The binder, an antibody Fv, covers a helix of the bacterial sulfur carrier protein ThiS, together with the loops at either end and part of a neighboring strand. This surface mixes charged side chains with leucines and small residues.

Target sequence: MTDIEVIVNGAPHRVASGATIRDLLLALGLGAKPVAVERNREVVPRARHDQTSLCAGDRLELVTFVGGG

Starting design: VH: EVQLLESGGGLVQPGGSLRLSCAASGFTFSTYDMSWVRQAPGKGLEWVSSISDDGSSTYYADSVKGRFTISRDNSKNTLYLQMNSLRAEDTAVYYCARKPKLLLTDDNGTHVWGQGTTVTVSS VL: QAVLTQPASLSASPGASASLTCTLRSGINAGDYYIYWYQQKPGSPPQYLLRYATEFFKQQGSGVPSRFSGSKDASANAGILLISGLQSEDEADYYCMIDHDDGEVFGGGTKLTVL

Computed backbone of the complex, before any changes:
Amino acid sequence: MTDIEVIVNGAPHRVASGATIRDLLLALGLGAKPVAVERNREVVPRARHDQTSLCAGDRLELVTFVGGG
Amino acid sequence: EVQLLESGGGLVQPGGSLRLSCAASGFTFSTYDMSWVRQAPGKGLEWVSSISDDGSSTYYADSVKGRFTISRDNSKNTLYLQMNSLRAEDTAVYYCARKPKLLLTDDNGTHVWGQGTTVTVSS
Amino acid sequence: QAVLTQPASLSASPGASASLTCTLRSGINAGDYYIYWYQQKPGSPPQYLLRYATEFFKQQGSGVPSRFSGSKDASANAGILLISGLQSEDEADYYCMIDHDDGEVFGGGTKLTVL
Repeated sequence: MTDIEVIVNGAPHRVASGATIRDLLLALGLGAKPVAVERNREVVPRARHDQTSLCAGDRLELVTFVGGG
Repeated sequence: EVQLLESGGGLVQPGGSLRLSCAASGFTFSTYDMSWVRQAPGKGLEWVSSISDDGSSTYYADSVKGRFTISRDNSKNTLYLQMNSLRAEDTAVYYCARKPKLLLTDDNGTHVWGQGTTVTVSS
Repeated sequence: QAVLTQPASLSASPGASASLTCTLRSGINAGDYYIYWYQQKPGSPPQYLLRYATEFFKQQGSGVPSRFSGSKDASANAGILLISGLQSEDEADYYCMIDHDDGEVFGGGTKLTVL
């Protein structure tokens, strides 16, 4: 499988084709943290992170929470 | 070739102090988070402390909190560990480590360890 | 209870496979972490082998033979280091690690003996 490029908080990252938002969060060290995700200006609920495949050119905004569990 | 070389270990009495240094070469030191990991004789690996690439965040194991201070000088490519109020249980080989960059798949994304420096705390 | 648990020892024959486990404490899900693996031979510092988060996100250390691989066993809440085609030089201590609570947590290590 080939790599695709996504933009995460304004910075480019190469990820494997077929990876999900959940996979990306793990790769960023955020797997155990509460994270709000917006993909292409739409909120992706946590329940859908493992079902949402990344596409080349996707723009992701990730927000971590402090104390908000 | 990436290299980490620790120094400053030695024999010290309980309650004493030592300052460890780790000289880094072969990579852009200022862009990597760094850590200290120790290993007591015949025992496993125990994380001691970590520091962010710019030095703005530091973290400590509960066993050393308040006694040890991690720091770095990016202009000298050097990581430090100031160890105060030393105890017998601090006796160990202390390793300097370059933390990985998780999205890099090449040598720049690897976890690199130094050779270690020995600290012995004994009466 | 320790955050990571490894069996203290494991023996296997040359040419066989060894499966080294790193079990996370109840309440800490292996699916949430990159699991790192290190080899340490007597008198030497630990050497990084690999890390595994998913089949999409994993990394083999430079110069580490492909017979070393990582995986996870979700039903056992564990990371797995598989060493196939065992060679005598694979006899070593093996540690797992996760980044947990802003620190690094190591397992107790497994001594692998190749007989």

Binder residues carry H: for the heavy chain or L: for the light chain, and target residues have no prefix. Numbering is sequential along each chain and follows no antibody scheme. All structures and effects on binding are computed predictions, not measurements.

At the start, CDR-L1 meets Arg22 and the loop after the helix, CDR-L2 lies across the helix and the segment before it, and CDR-H3 reaches His13, Ala27 and Leu28.

Trial 1 is L:Phe57→Val, in CDR-L2, and predicted affinity for the target is greatly improved. The phenylalanine spreads over Val15, Ala19, Asp23, Leu24 and Ala27, whereas valine rests on just Asp23 and Ala27. Nearby, L:Thr54 gains a hydrogen bond to Asp23 and L:Phe56 reaches Ser17 and Asp23, while H:Leu102 and L:Tyr34 ease away from Ala27. The smaller side chain probably lets the loop settle closer to the helix. This variant becomes the running best.

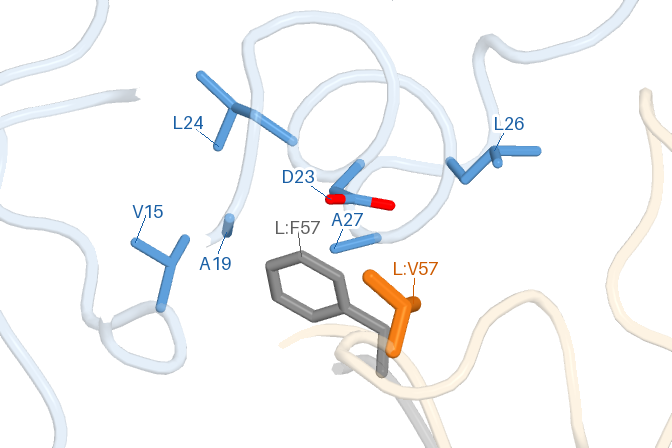
L:Phe57→Val is shown with the old side chain in gray, the new one in orange and target residues Val15, Ala19, Asp23, Leu24, Leu26 and Ala27 in blue. In every panel, a dashed line is a polar contact in that particular model; the discussion ignores those that don't recur across predictions.

In trial 2, variant L:Asp32→Leu is predicted to be affinity-lowering. This CDR-L1 aspartate forms a salt bridge with Arg22 and lies against Gly31 and Ala32. Leucine touches Arg22 and Ala32 but cannot pair with the charge, which likely explains the drop. The backbone hydrogen bond from L:Gly31 to Arg22 also goes, as does the contact of L:Phe56 with Ser17. The aspartate stays.

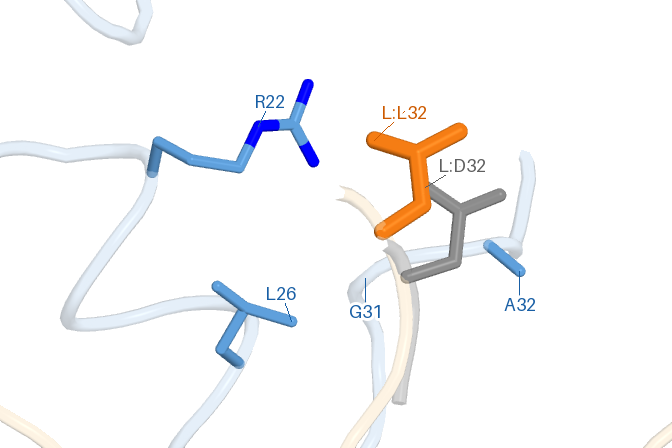
L:Asp32→Leu is shown beside target residues Arg22, Leu26, Gly31 and Ala32.

Following L:Gly31→Asp in trial 3, the binder is expected to bind about as tightly as the running best. Both residues hydrogen-bond to Arg22 through their backbone, and the added carboxylate finds no partner, which may be why it matters little. The glycine is kept.

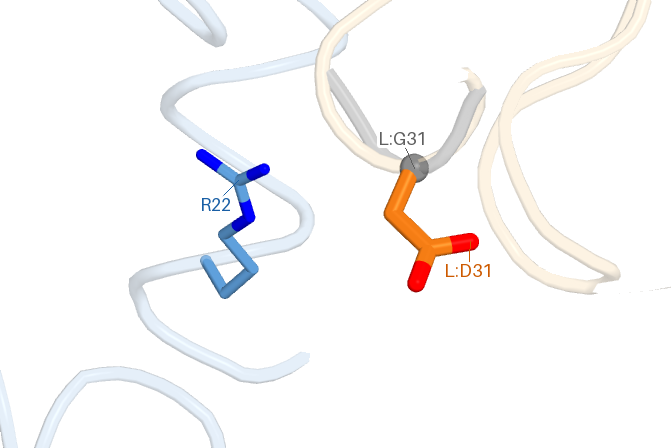
L:Gly31→Asp appears next to the target's Arg22.

Trial 4 makes L:Val57→Asn, and modelled affinity is sharply reduced. Valine sits against Asp23 and Ala27, but with asparagine the binder cannot be placed reliably, so there are no new contacts to compare. A polar amide may be ill suited to lying against the alanine's methyl group. Valine remains.

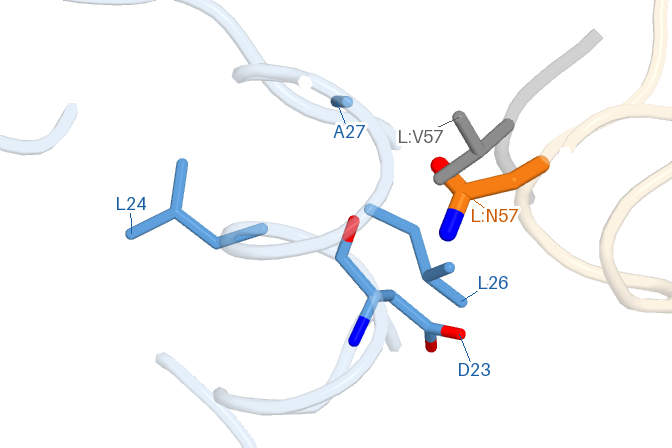
L:Val57→Asn is drawn with Asp23, Leu24, Leu26 and Ala27 of the target.

Trial 5's variant, H:Leu102→Val in CDR-H3, is computed to lower affinity. Leucine only grazes Ala27, Leu28 and Gly29, and valine still brushes the first two. Such faint contacts do not explain the loss. The running best is unchanged.

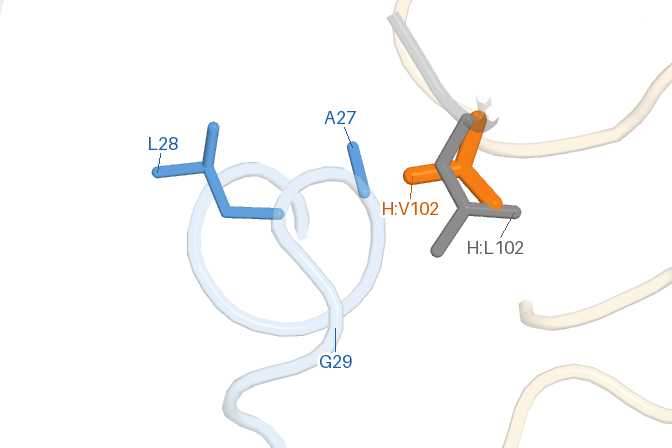
A close-up shows H:Leu102→Val with target residues Ala27, Leu28 and Gly29.

With H:Leu103→Ala in trial 6, the binder is predicted to hold the target more tightly. Leucine leans on His13 and Leu28, while alanine merely skims Ala27. Its CDR-H3 neighbors make new contacts, however: H:Leu102 settles against Leu28, and H:Leu104 against Val15 and Ala27. Removing bulk seems to let the rest of the loop fit better. The substitution joins the running best.

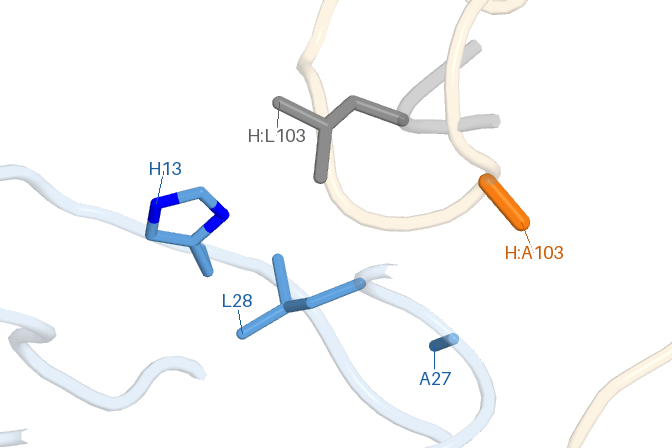
H:Leu103→Ala is shown with the target's His13, Ala27 and Leu28.

After L:Asp32→Asn in trial 7, predicted affinity is reduced. Asparagine has nearly the same shape and stays against Gly31 and Ala32, but offers Arg22 a hydrogen bond in place of the salt bridge. The comparison suggests that the negative charge itself matters. The substitution is dropped.

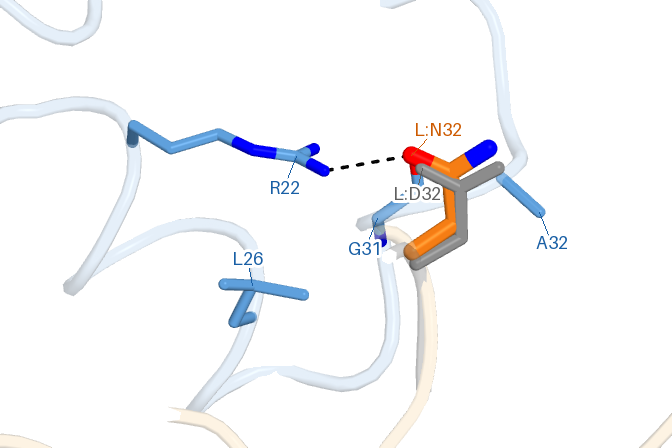
L:Asp32→Asn appears alongside target residues Arg22, Leu26, Gly31 and Ala32.

In trial 8, variant L:Asp32→His is modelled as strongly affinity-lowering. Histidine also trades the salt bridge for a hydrogen bond to Arg22 while keeping Gly31 and Ala32. Elsewhere, L:Gly31 loses its backbone bond to Arg22, and H:Thr105 gains contact with Arg14. A bulkier, mostly neutral ring appears to be a poor replacement for the carboxylate, and aspartate is retained.

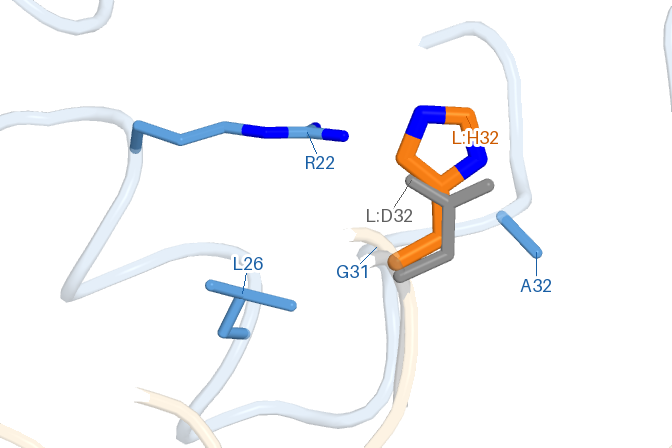
L:Asp32→His is drawn with Arg22, Leu26, Gly31 and Ala32 of the target.

Following L:Phe56→His in trial 9, the binder is expected to bind about as well as the running best. This CDR-L2 phenylalanine covers Met1, Ala16, Ser17, Gly18, Ala19 and Asp23. Histidine gives up Met1 and Ser17, holds the others and adds a hydrogen bond to Asp23. The polar gain may offset the smaller footprint. Phenylalanine stays.

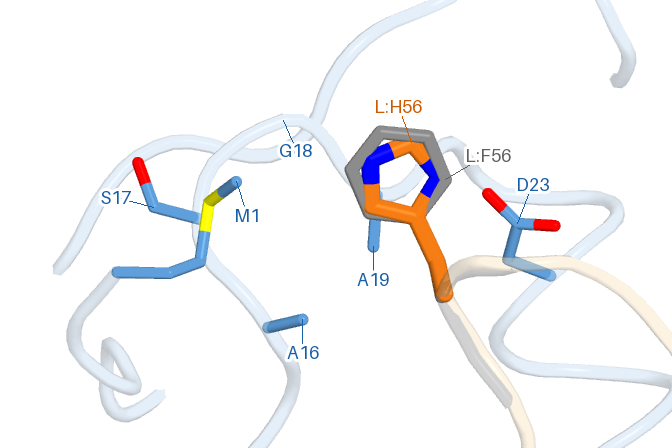
A close-up shows L:Phe56→His with target residues Met1, Ala16, Ser17, Gly18, Ala19 and Asp23.

Trial 10 applies L:Asp32→Leu to the running best that now carries H:Ala103, and computed affinity falls steeply. Leucine preserves the contacts with Gly31 and Ala32 but loses the salt bridge to Arg22. Touching that target loop apparently cannot make up for the missing charge pair. The substitution is not carried forward.

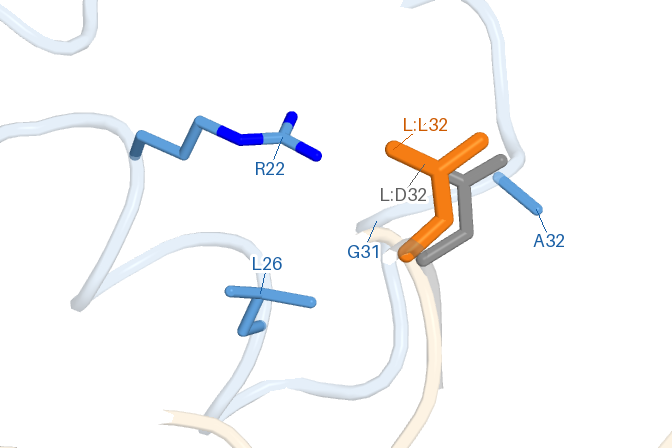
L:Asp32→Leu is shown with the target's Arg22, Leu26, Gly31 and Ala32.

Trial 11's variant, L:Tyr34→Trp in CDR-L1, is predicted to be affinity-enhancing. Tyrosine rests against Ala27. Tryptophan keeps that contact and adds hydrogen bonding to the backbone of Leu26 and Ala27. Carbonyls near the end of a helix often lack partners within it, so the indole NH plausibly finds a ready acceptor here. This variant becomes the running best.

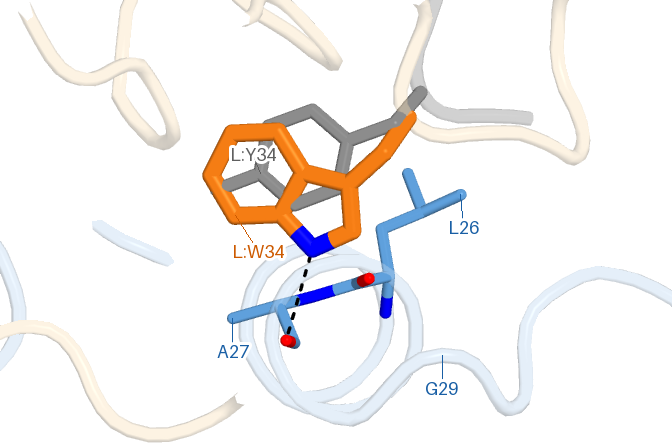
L:Tyr34→Trp appears beside target residues Leu26, Ala27 and Gly29.

With L:Thr54→Tyr in trial 12, the binder is expected to bind far less tightly. Threonine hydrogen-bonds to Asp23 from CDR-L2, and the tyrosine variant yields no trustworthy model of the complex. Tyrosine also has a hydroxyl, but carries it on a long, rigid side chain that may not fit so close to the helix. Threonine is kept.

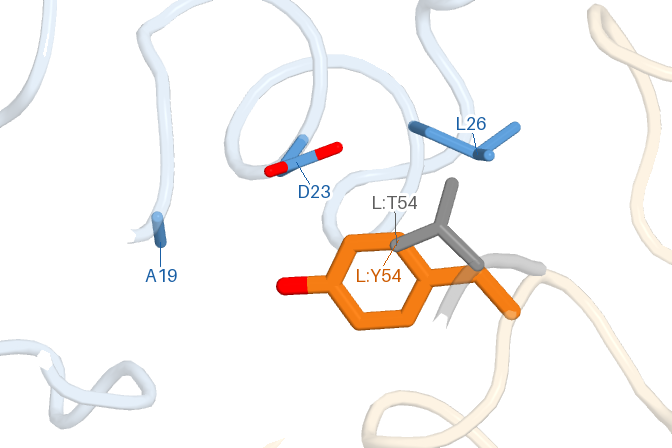
L:Thr54→Tyr is drawn with Ala19, Asp23 and Leu26 of the target.

After L:Val57→Leu in trial 13, predicted affinity is greatly reduced. Valine's fit against Asp23 and Ala27 gives way to an arrangement too uncertain to interpret. Since phenylalanine and asparagine also fare much worse than valine, the position seems to need a side chain that is both nonpolar and compact, perhaps β-branched. Valine remains.

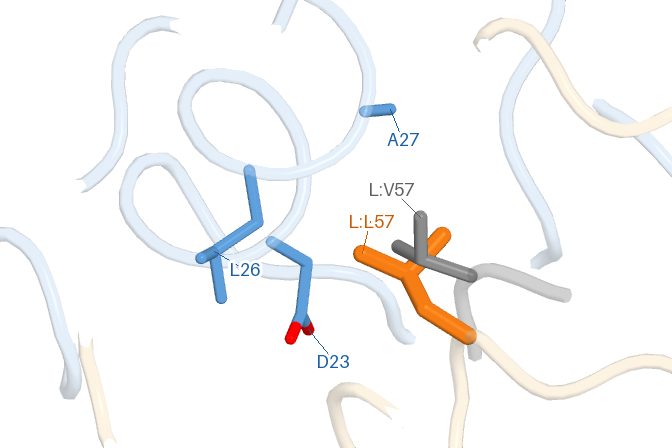
A close-up shows L:Val57→Leu with target residues Asp23, Leu26 and Ala27.

In trial 14, L:Asp32→Leu is made with L:Trp34 in place, and is computed to be strongly affinity-lowering. Leucine again lies against Gly31 and Ala32 with no salt bridge to Arg22. The nearby tryptophan's hydrogen bonding evidently does not make the charge dispensable. The running best stands.

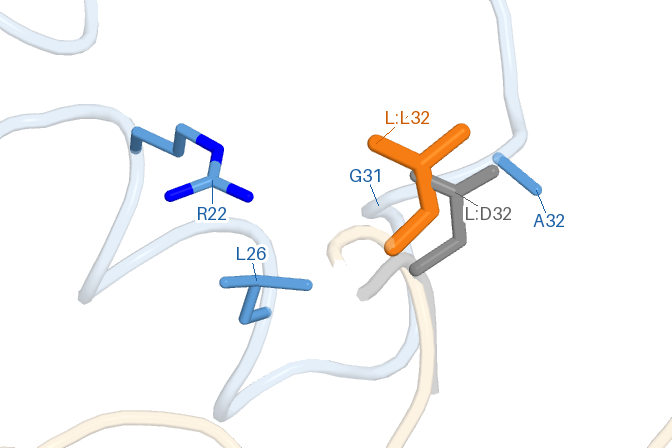
Target residues Arg22, Leu26, Gly31 and Ala32 are drawn around L:Asp32→Leu.

Following H:Leu102→Phe in trial 15, the binder is predicted to bind about as tightly as the running best. Leucine contacts Leu28, and the larger ring extends to Gly29 as well. That extra surface seems to add little, and leucine is retained.

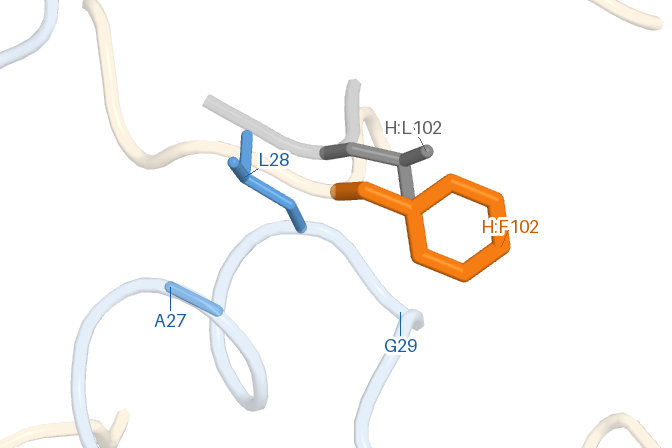
H:Leu102→Phe is shown with the target's Ala27, Leu28 and Gly29.

Trial 16 makes H:Leu102→Glu, and modelled affinity is essentially unchanged. Glutamate exchanges the nonpolar contact with Leu28 for a hydrogen bond to His13, possibly an even trade. The substitution is not adopted.

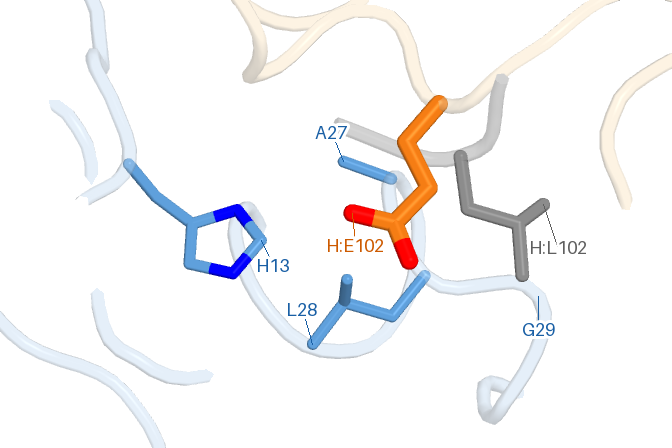
H:Leu102→Glu appears alongside target residues His13, Ala27, Leu28 and Gly29.

The best design overall is the one from trial 11, which combines L:Phe57→Val, H:Leu103→Ala and L:Tyr34→Trp. It is predicted to bind far better than the start, and its interface is modelled with confidence.

Final design: VH: EVQLLESGGGLVQPGGSLRLSCAASGFTFSTYDMSWVRQAPGKGLEWVSSISDDGSSTYYADSVKGRFTISRDNSKNTLYLQMNSLRAEDTAVYYCARKPKLALTDDNGTHVWGQGTTVTVSS VL: QAVLTQPASLSASPGASASLTCTLRSGINAGDYWIYWYQQKPGSPPQYLLRYATEFVKQQGSGVPSRFSGSKDASANAGILLISGLQSEDEADYYCMIDHDDGEVFGGGTKLTVL

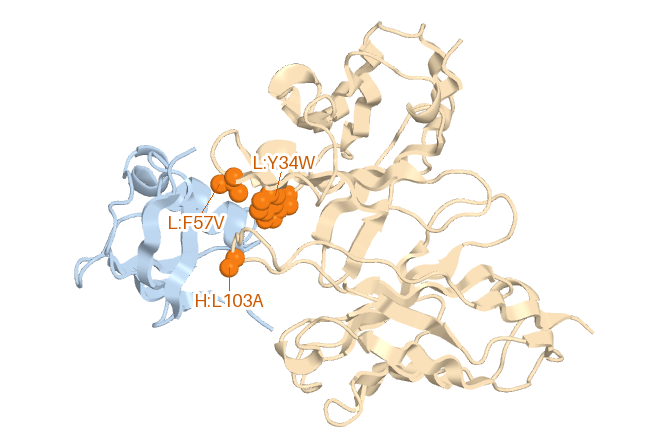
The whole final complex is shown with the target in pale blue, the binder in pale orange and the side chains that differ from the start as orange spheres.

The predictions favor a binder that grips the ThiS helix mainly through its light chain. In CDR-L1, they favor L:Asp32 paired with Arg22, the backbone of L:Gly31 bonded to the same arginine, and L:Trp34 as an aromatic hydrogen-bond donor beside Leu26 and Ala27. In CDR-L2, they favor the small hydroxyl side chain of L:Thr54 next to Asp23, compact nonpolar L:Val57 against Asp23 and Ala27, and a ring at L:56, where phenylalanine and histidine serve about equally. In CDR-H3, alanine is preferred to leucine at H:103, while H:102 accepts leucine, phenylalanine or glutamate, though valine fares worse in the background where it is tried. The changes to avoid most are removing the negative charge at L:32, putting a large ring at L:54, and making L:57 bulkier or polar.